The target is ribonuclease VapC from Bacillota.

Target sequence: MVMLDTNILVYAIRHPGDAINDVLAEHVANDICISSITYGELEYGVCKSSNPEQNRQALRQMLSGIPILDFDWRAAEHFGDIFADLERRDQRIGERDMLIAAHARSLGYTLVTNNTREFSRVDGLIVVDWLKRE

Starting nanobody, numbered sequentially: QVQLQESGGGLVQAGGSLRLSCAASGSTDRITGIDWDRQAPGKQRELVATIYNFGGIYYADSVKGRFTISRDNAKNTVYLQMNSLKPEDTAVYYCNAKVDDDDEFFADYWGQGTQVTVSS

Here is the predicted structure of the unmutated complex.
């Protein structure tokens, strides 16, 4: 099971003909999820948009077949550890990125992201970039 | 970042047809969908039709069956084919791009509008 970060999900939505969507289609039923933190980032965009009800329906359609996993207290424990560790090393990443990293790590899932340099700072997290192909 | 140019408006008799065009330029790779909205004098702007990059298409009930939204990705252009036009369709029609603007997935960018007038 892999977790997609927000940027990868948004890229796939913007580019329906891109090879990443072929990779996603191979995995959607069994292998792919997103954090409720990622959903919250997208829902913020819906709430701010001029046609929020219609955009929410579209968002839910775009996310059809992708499990949205609740950020739970185990993920919260991992978040506290990641935040303290990165702060001690002066290598902080974005706060929402730390939440997503914590969620993926708490589940033992690989994180799919195009921001591998920052997410690789998180100990015990396996990170892959599905956009790094010619 | 995203600029939109509408065209194809004009005066037409009831029962007639028009095709509106919305040409997008700039950071078009960040567009997630295009709307057509309209605003009649003294009324609120209303959504007419939407096409999303993933292929989802939506129409307002008032135009369903009469209007067709489509796109030409090679030209970065979205069209609104308006058939069986009624005087009630008289409005300024606006093209609106839904843009992933880093912090907002559906950030709005608006065109200047094109007038459609349907005479009885």
């Amino acid at each position: 099971m892999v977790m997609l970060d927000t940027n990868i999900l948004v890229y796939a939505i913007r580019h329906p003909g891109d090879a990443i969507n072929d990779v996603l289609a191979e995995h959607v039923a069994n292998d792919i999820c997103i954090s409720s933190i990622t959903y919250g980032e997208l829902e913020y965009g819906v709430c701010k948009s001029s046609n929020p009800e219609q955009n929410r329906q579209a968002l839910r359609q775009m996310l059809s077949g992708i499990p949205i996993l609740d950020f739970d207290w185990r993920a919260a424990e991992h978040f506290g550890d990641i935040f303290a560790d990165l702060e001690r090393r002066d290598q902080r990443i974005g706060e929402r990125d730390m939440l997503i990293a914590a969620h993926a790590r708490s589940l033992g899932y690989t994180l799919v992201t195009n921001n591998t340099r920052e997410f690789s700072r998180v100990d015990g997290l396996i990170v892959v970039d599905w956009l790094k192909r010619e | 970042q995203v600029q939109l140019q509408e065209s194809g408006g004009g005066l037409v008799q009831a029962g007639g047809s028009l095709r509106l065009s919305c040409a997008a330029s700039g950071s078009t790779d960040r567009i997630t969908g295009i709307d057509w909205d309209r605003q009649a004098p003294g009324k609120q702007r209303e959504l007419v039709a939407t096409i999303y990059n993933f292929g989802g298409i939506y129409y307002a009930d008032s135009v369903k069956g009469r209007f067709t939204i489509s796109r030409d990705n090679a030209k970065n252009t979205v069209y609104l084919q308006m058939n069986s036009l009624k005087p009630e369709d008289t409005a300024v029609y606006y093209c609106n791009a839904k843009v992933d603007d880093d912090d907002e997935f559906f950030a709005d960018y608006w065109g200047q509008g094109t007038q459609v007038t349907v005479s009885s």

All structures and outcomes here are computed predictions, not measurements.

Should we expect T50F with N53V to boost binding? In the binder's CDR2, Thr50 grazes the target's Gln54, and Asn53 hydrogen-bonds to the backbone of target Arg14.

No, expect a steep decline, with no reliable pose. Valine's side chain cannot hydrogen-bond and phenylalanine adds bulk, so either edit could be responsible.

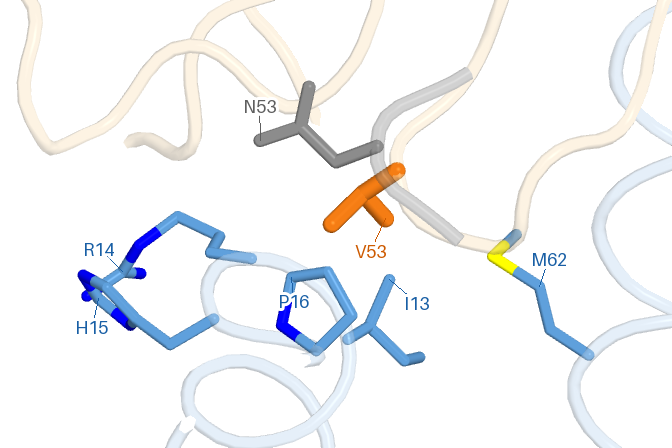
N53V overlaid on the parent's pose near Ile13, Arg14 and Pro16, with the old side chain gray, the new one orange and target residues blue. In every panel, a dashed line is a polar contact in that particular model; only those that persist from model to model count as bonds in the text.

Is the interaction likely to be reinforced by T50S with Y58Q? Thr50 brushes the target's Gln54, while CDR2's Tyr58 rests against it and hydrogen-bonds to target Gln61.

No, it is likely badly undermined, and the placement becomes uncertain. Losing the aromatic ring may matter, though the serine's effect cannot be separated.

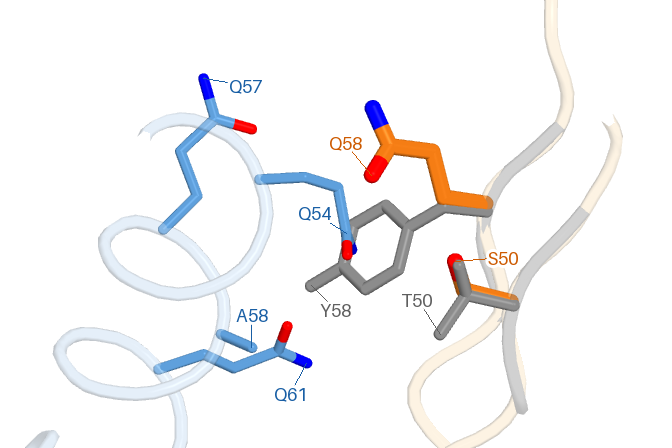
Y58Q and T50S overlaid on the parent's pose near target Gln54 and Gln61.

Does F105Y strengthen predicted binding? In CDR3, Phe105 nestles among the target's Val10, Ile13, Leu42 and Met62.

No, predicted binding gets much weaker, without a convincing pose. This hydrophobic patch probably accommodates the added hydroxyl poorly.

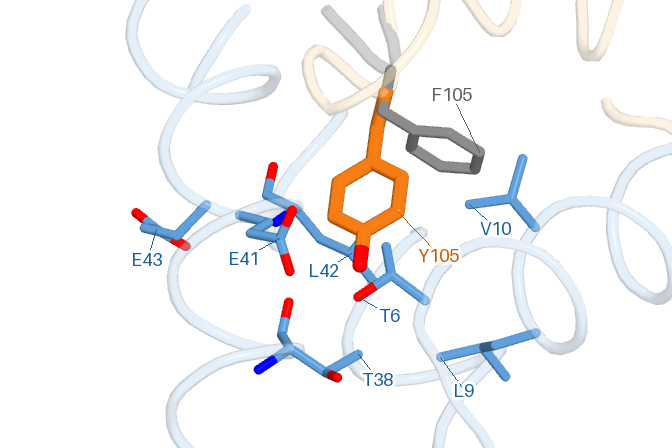
F105Y overlaid on the parent's pose near target Val10 and Leu42.

After N53S with F105I, is the binder predicted to attach better? Asn53 bonds to the target's Arg14 backbone, and Phe105 occupies the hydrophobic patch.

Yes, it is expected to attach better, and this becomes the parent sequence. Ser53 hydrogen-bonds to the target's Ile13 backbone and leans on Arg14, while Ile105 touches target Val10 and Leu42. Binder Lys98 and Asp103 gain a hydrogen bond to target Asn55 and a salt bridge to Arg96, respectively, though binder Phe106 leaves target Gly45. Smaller side chains may seat the loops better, but neither edit can be credited alone.

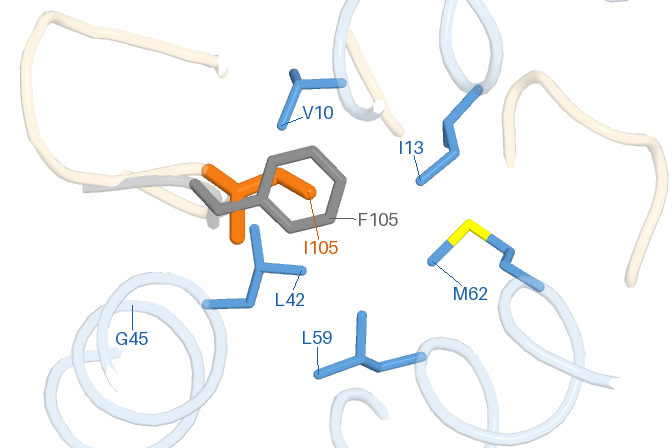
F105I beside target Val10, Ile13 and Leu42.

Suppose someone swaps in F54K, where CDR2's Phe54 lies against the target's Ala58 and Met62. Is that an upgrade for predicted binding?

No, it is a large downgrade, and the model finds no dependable pose. A charged lysine probably suits this nonpolar surface poorly.

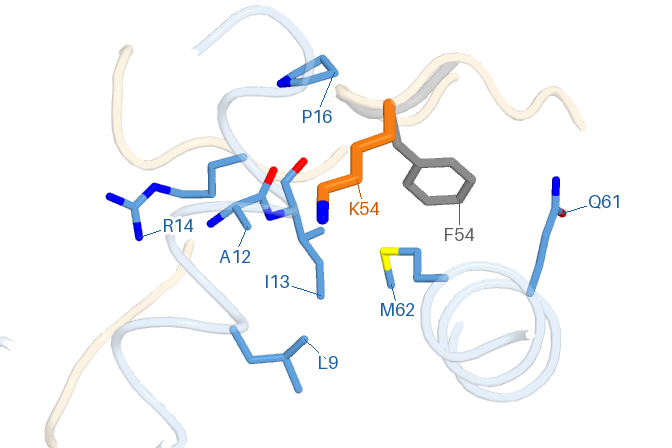
F54K overlaid on the parent's pose near target Ile13 and Met62.

Before I105M goes on the order sheet, is it expected to hurt binding? Ile105 contacts the target's Val10 and Leu42.

Yes, predicted binding suffers greatly, leaving the pose in doubt. Methionine is hydrophobic too, so shape may matter: it is more flexible than either isoleucine or phenylalanine.

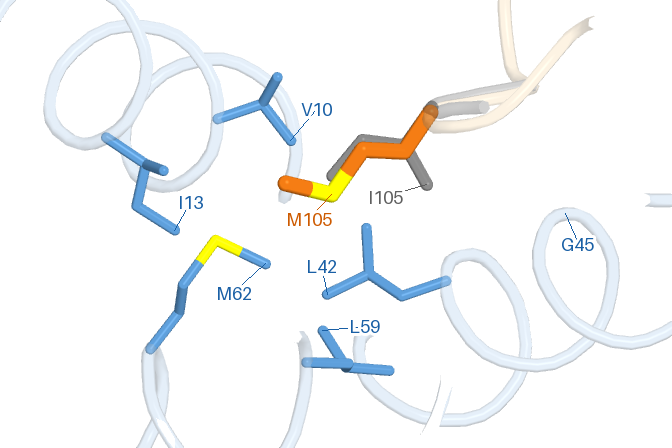
I105M beside target Val10, Ile13 and Leu42.

Should we expect S53G with D100G to boost binding? Ser53 touches the target's Arg14 and bonds to its Ile13 backbone. CDR3's Asp100 sits against target Val10 and Arg14, forming a salt bridge with the latter.

No, expect a sharp decline and no trustworthy pose. Glycines remove both side chains and may loosen both loops.

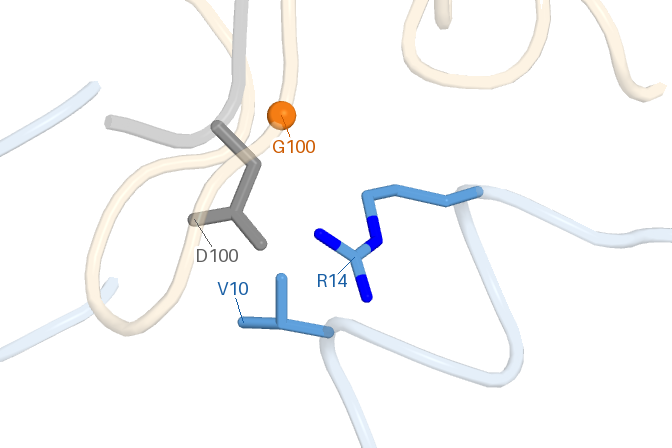
D100G beside target Val10 and Arg14.

Is the interaction likely to be reinforced by Y52H with E104L? CDR2's Tyr52 hydrogen-bonds to the target's Asn55 and Gln54 backbone, and rests on Gln54 and Ala58. CDR3's Glu104 lies along target Lys48 in a salt bridge.

No, it is likely severely undermined, with no settled placement. Histidine may fall short of tyrosine's partners, and leucine cannot form the salt bridge, but their effects are entangled.

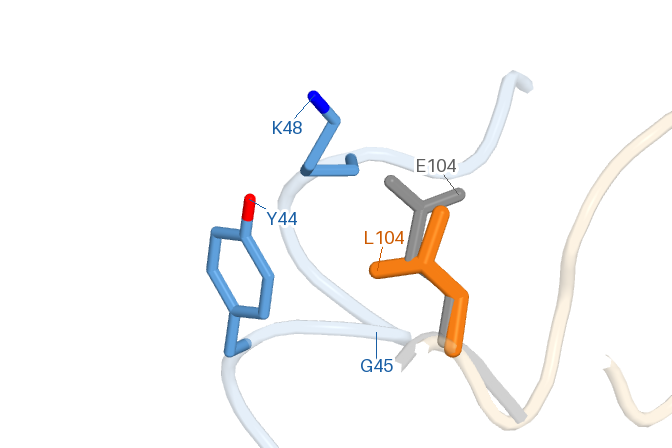
E104L beside target Tyr44, Gly45 and Lys48.

Does G56I with D103T strengthen predicted binding? CDR2's Gly56 has no lasting target contact, and CDR3's Asp103 forms a salt bridge with the target's Arg96.

Yes, it strengthens predicted binding, and both edits enter the parent sequence. Ile56 meets the target's Ala58 and Gln61, while Thr103 only skims Tyr44. Binder Asp37 gains a hydrogen bond to target Asn51, and binder Phe54 reaches target Ile13. The added packing plausibly outweighs the lost salt bridge, although neither edit is tested alone.

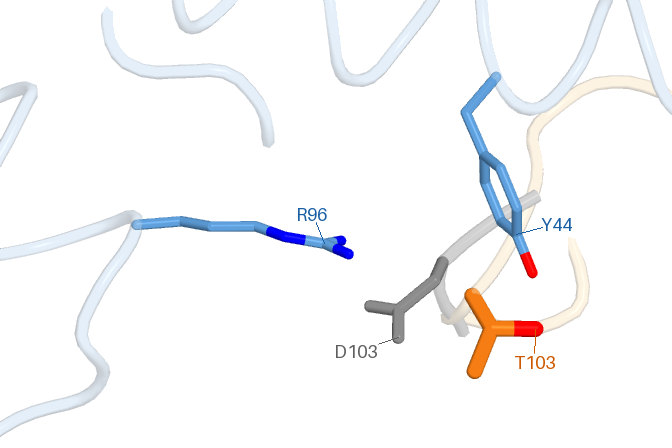
D103T beside target Tyr44 and Arg96.

After Y58G with D100E, is the binder predicted to attach better? Tyr58 covers the target's Gln54, and Asp100 touches Val10 and pairs with Arg14 on the target.

No, it is expected to attach far less well, and the pose is unreliable. Glutamate keeps the charge, so its extra length or the missing tyrosine ring may be the cause.

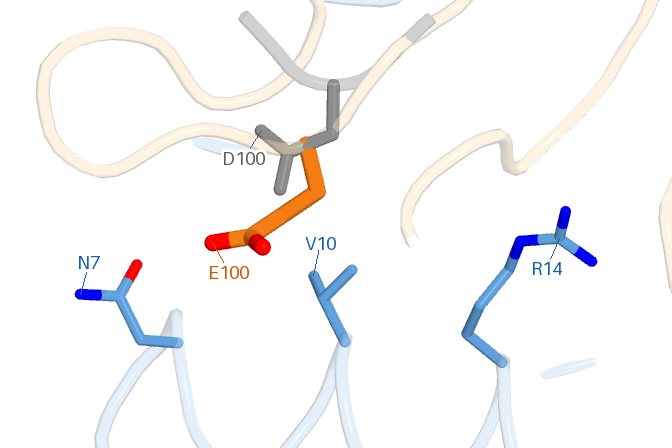
D100E beside target Val10 and Arg14.

Suppose someone swaps in Y52W, where Tyr52 touches the target's Ala58 and hydrogen-bonds to Asn55 and the Gln54 backbone. Is that an upgrade for predicted binding?

No, it is a major downgrade, with no credible pose. Given the histidine variant too, aromaticity alone seems insufficient, and tyrosine's shape and hydroxyl probably matter.

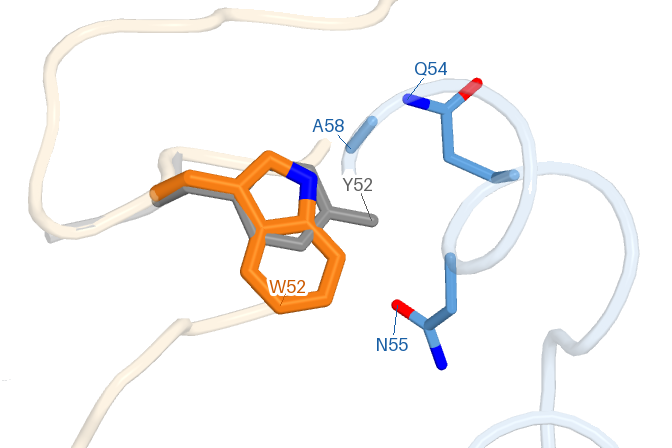
Y52W overlaid on the parent's pose near target Gln54, Asn55 and Ala58.

Before ordering S53D with F106L, should we expect it to hurt binding? Ser53 bonds to the target's Ile13 backbone, and CDR3's Phe106 presses on target Val46 and Asn55.

Yes, predicted binding suffers heavily, and the placement is unclear. Aspartate normally cannot donate a hydrogen bond as serine can, and leucine lacks the broad ring, so either may contribute.

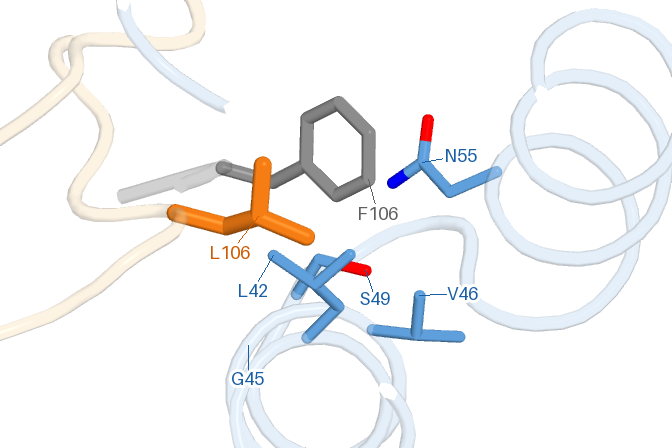
F106L overlaid on the parent's pose near target Val46 and Asn55.

Should we expect E104R to boost binding? Glu104 touches the target's Tyr44 and Lys48, forming a salt bridge with the lysine.

Yes, a boost is likely, and the edit joins the parent sequence. Arg104 stretches across the target's Tyr44, Gly45 and Lys48, and binder Phe106 regains target Gly45. The wider packing may compensate for placing two positive charges close together, so the salt bridge appears dispensable.

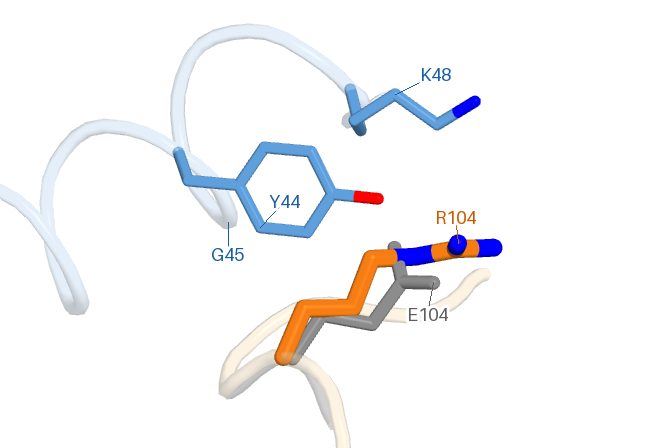
E104R beside target Tyr44, Gly45 and Lys48.

Is the interaction likely to be reinforced by Y52E with D100Y? Tyr52 engages the target's Gln54, Asn55 and Ala58, while Asp100 contacts target Val10 and bridges to Arg14.

No, it is likely greatly undermined, and no firm pose emerges. Losing Tyr52 may suffice, as its other replacements suggest, though the salt bridge also goes.

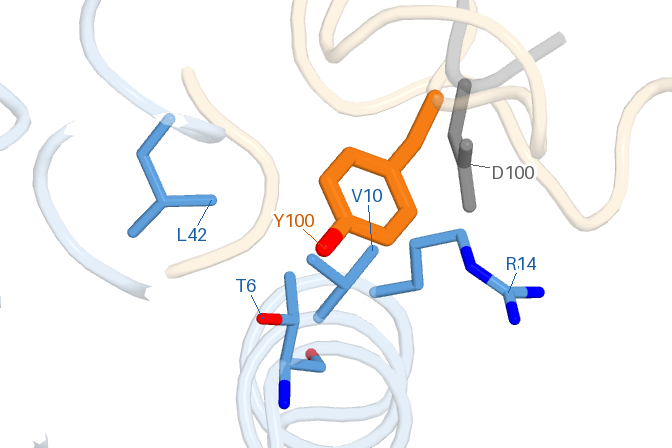
D100Y overlaid on the parent's pose near target Val10 and Arg14.

Does D29E with F106M strengthen predicted binding? The backbone of CDR1's Asp29 hydrogen-bonds to the target's Arg14, and Phe106 lies on target Gly45, Val46 and Asn55.

No, predicted binding gets far weaker, with an uncertain pose. Glutamate could keep a backbone bond, so the lost ring is the likelier, though unproven, cause.

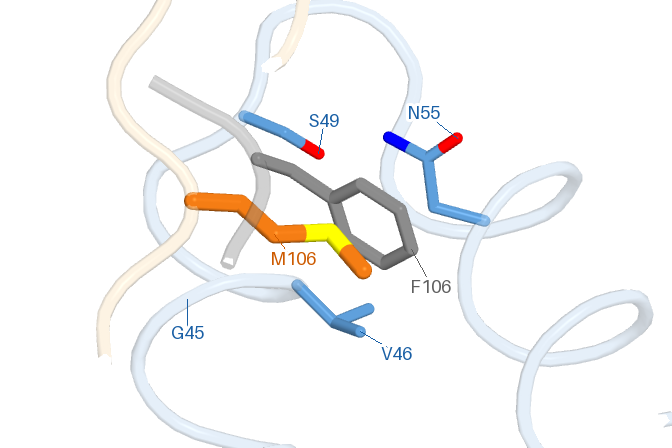
F106M beside target Gly45, Val46 and Asn55.

After K98L with D100W, is the binder predicted to attach better? CDR3's Lys98 touches and hydrogen-bonds to the target's Asn55, while Asp100 contacts target Val10 and pairs with Arg14.

No, it is expected to attach less well. Leu98 hardly reaches Asn55, while Trp100 meets the target's Val10 and Leu42 and bonds to Arg14 through its own backbone. Binder Arg45 gains hydrogen bonds to target Asn51 and the Ser50 backbone, but binder Arg104 leaves target Tyr44 and Lys48. The new contacts apparently do not repay these losses and the missing salt bridge.

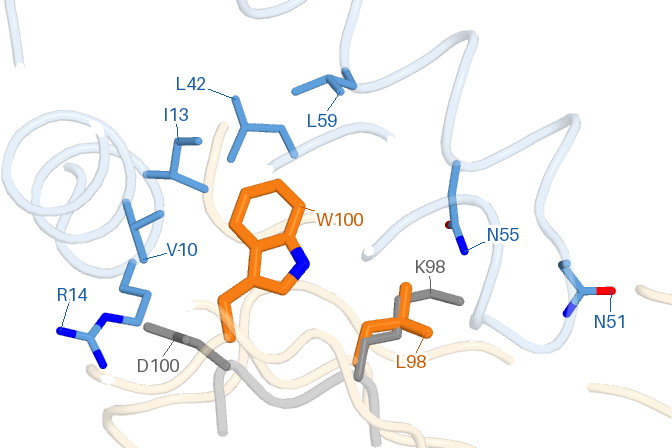
D100W and K98L beside target Val10, Arg14, Leu42 and Asn55.

Suppose someone swaps in T32I, where CDR1's Thr32 leans on the target's Arg14. Is that an upgrade for predicted binding?

No, it is more of a wash, and the parent sequence stays. Ile32 keeps Arg14 and adds target Ile13, while binder Ile105 trades target Ile13 for Leu42. Packing seems merely redistributed.

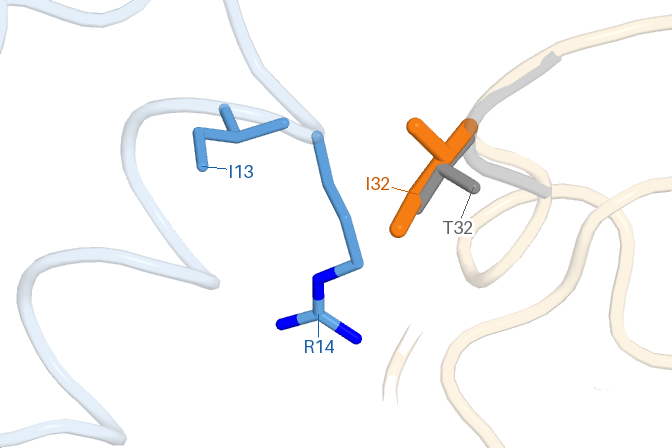
T32I beside target Ile13 and Arg14.

The best design comes from step 13 and carries N53S, G56I, D103T, E104R and F105I. Its predicted binding is far better than at the start, and its modelled interface is moderately confident.

Its sequence is: QVQLQESGGGLVQAGGSLRLSCAASGSTDRITGIDWDRQAPGKQRELVATIYSFGIIYYADSVKGRFTISRDNAKNTVYLQMNSLKPEDTAVYYCNAKVDDDTRIFADYWGQGTQVTVSS

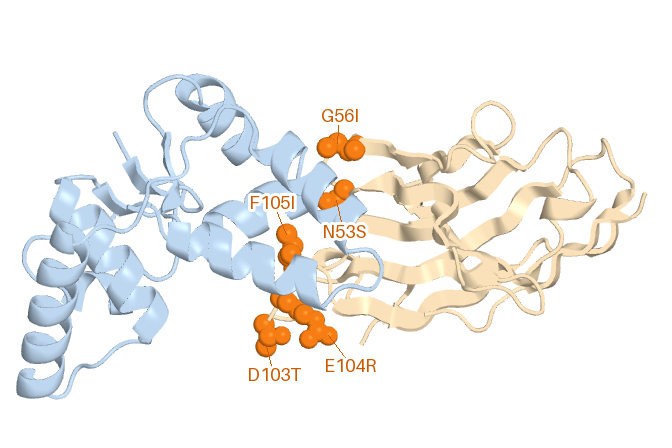
The whole final complex, with the target pale blue, the binder pale orange and side chains that differ from the start as orange spheres.

The predictions favor closely fitted hydrophobic side chains on the target's helices: binder Ile105 at Val10 and Ile13, Phe54 and Ile56 around Ala58, and Phe106 over Gly45 and Val46. They also favor Arg104's long side chain across target Tyr44 and Lys48, and Tyr52's ring and hydrogen bonding at target Gln54 and Asn55.

Small, polar Ser53, acidic Asp100, Lys98 and aromatic Tyr58 look worth keeping for the target's Ile13 backbone, Arg14, Asn55 and Gln54, respectively, although evidence for these and Phe106 comes only from paired edits. Binder Asp35, Leu47, Asp108 and Trp110 hold the target's Ser50–Asn51 loop but remain untested. The clearest edits to avoid are lysine at 54, tryptophan at 52, and tyrosine or methionine at 105.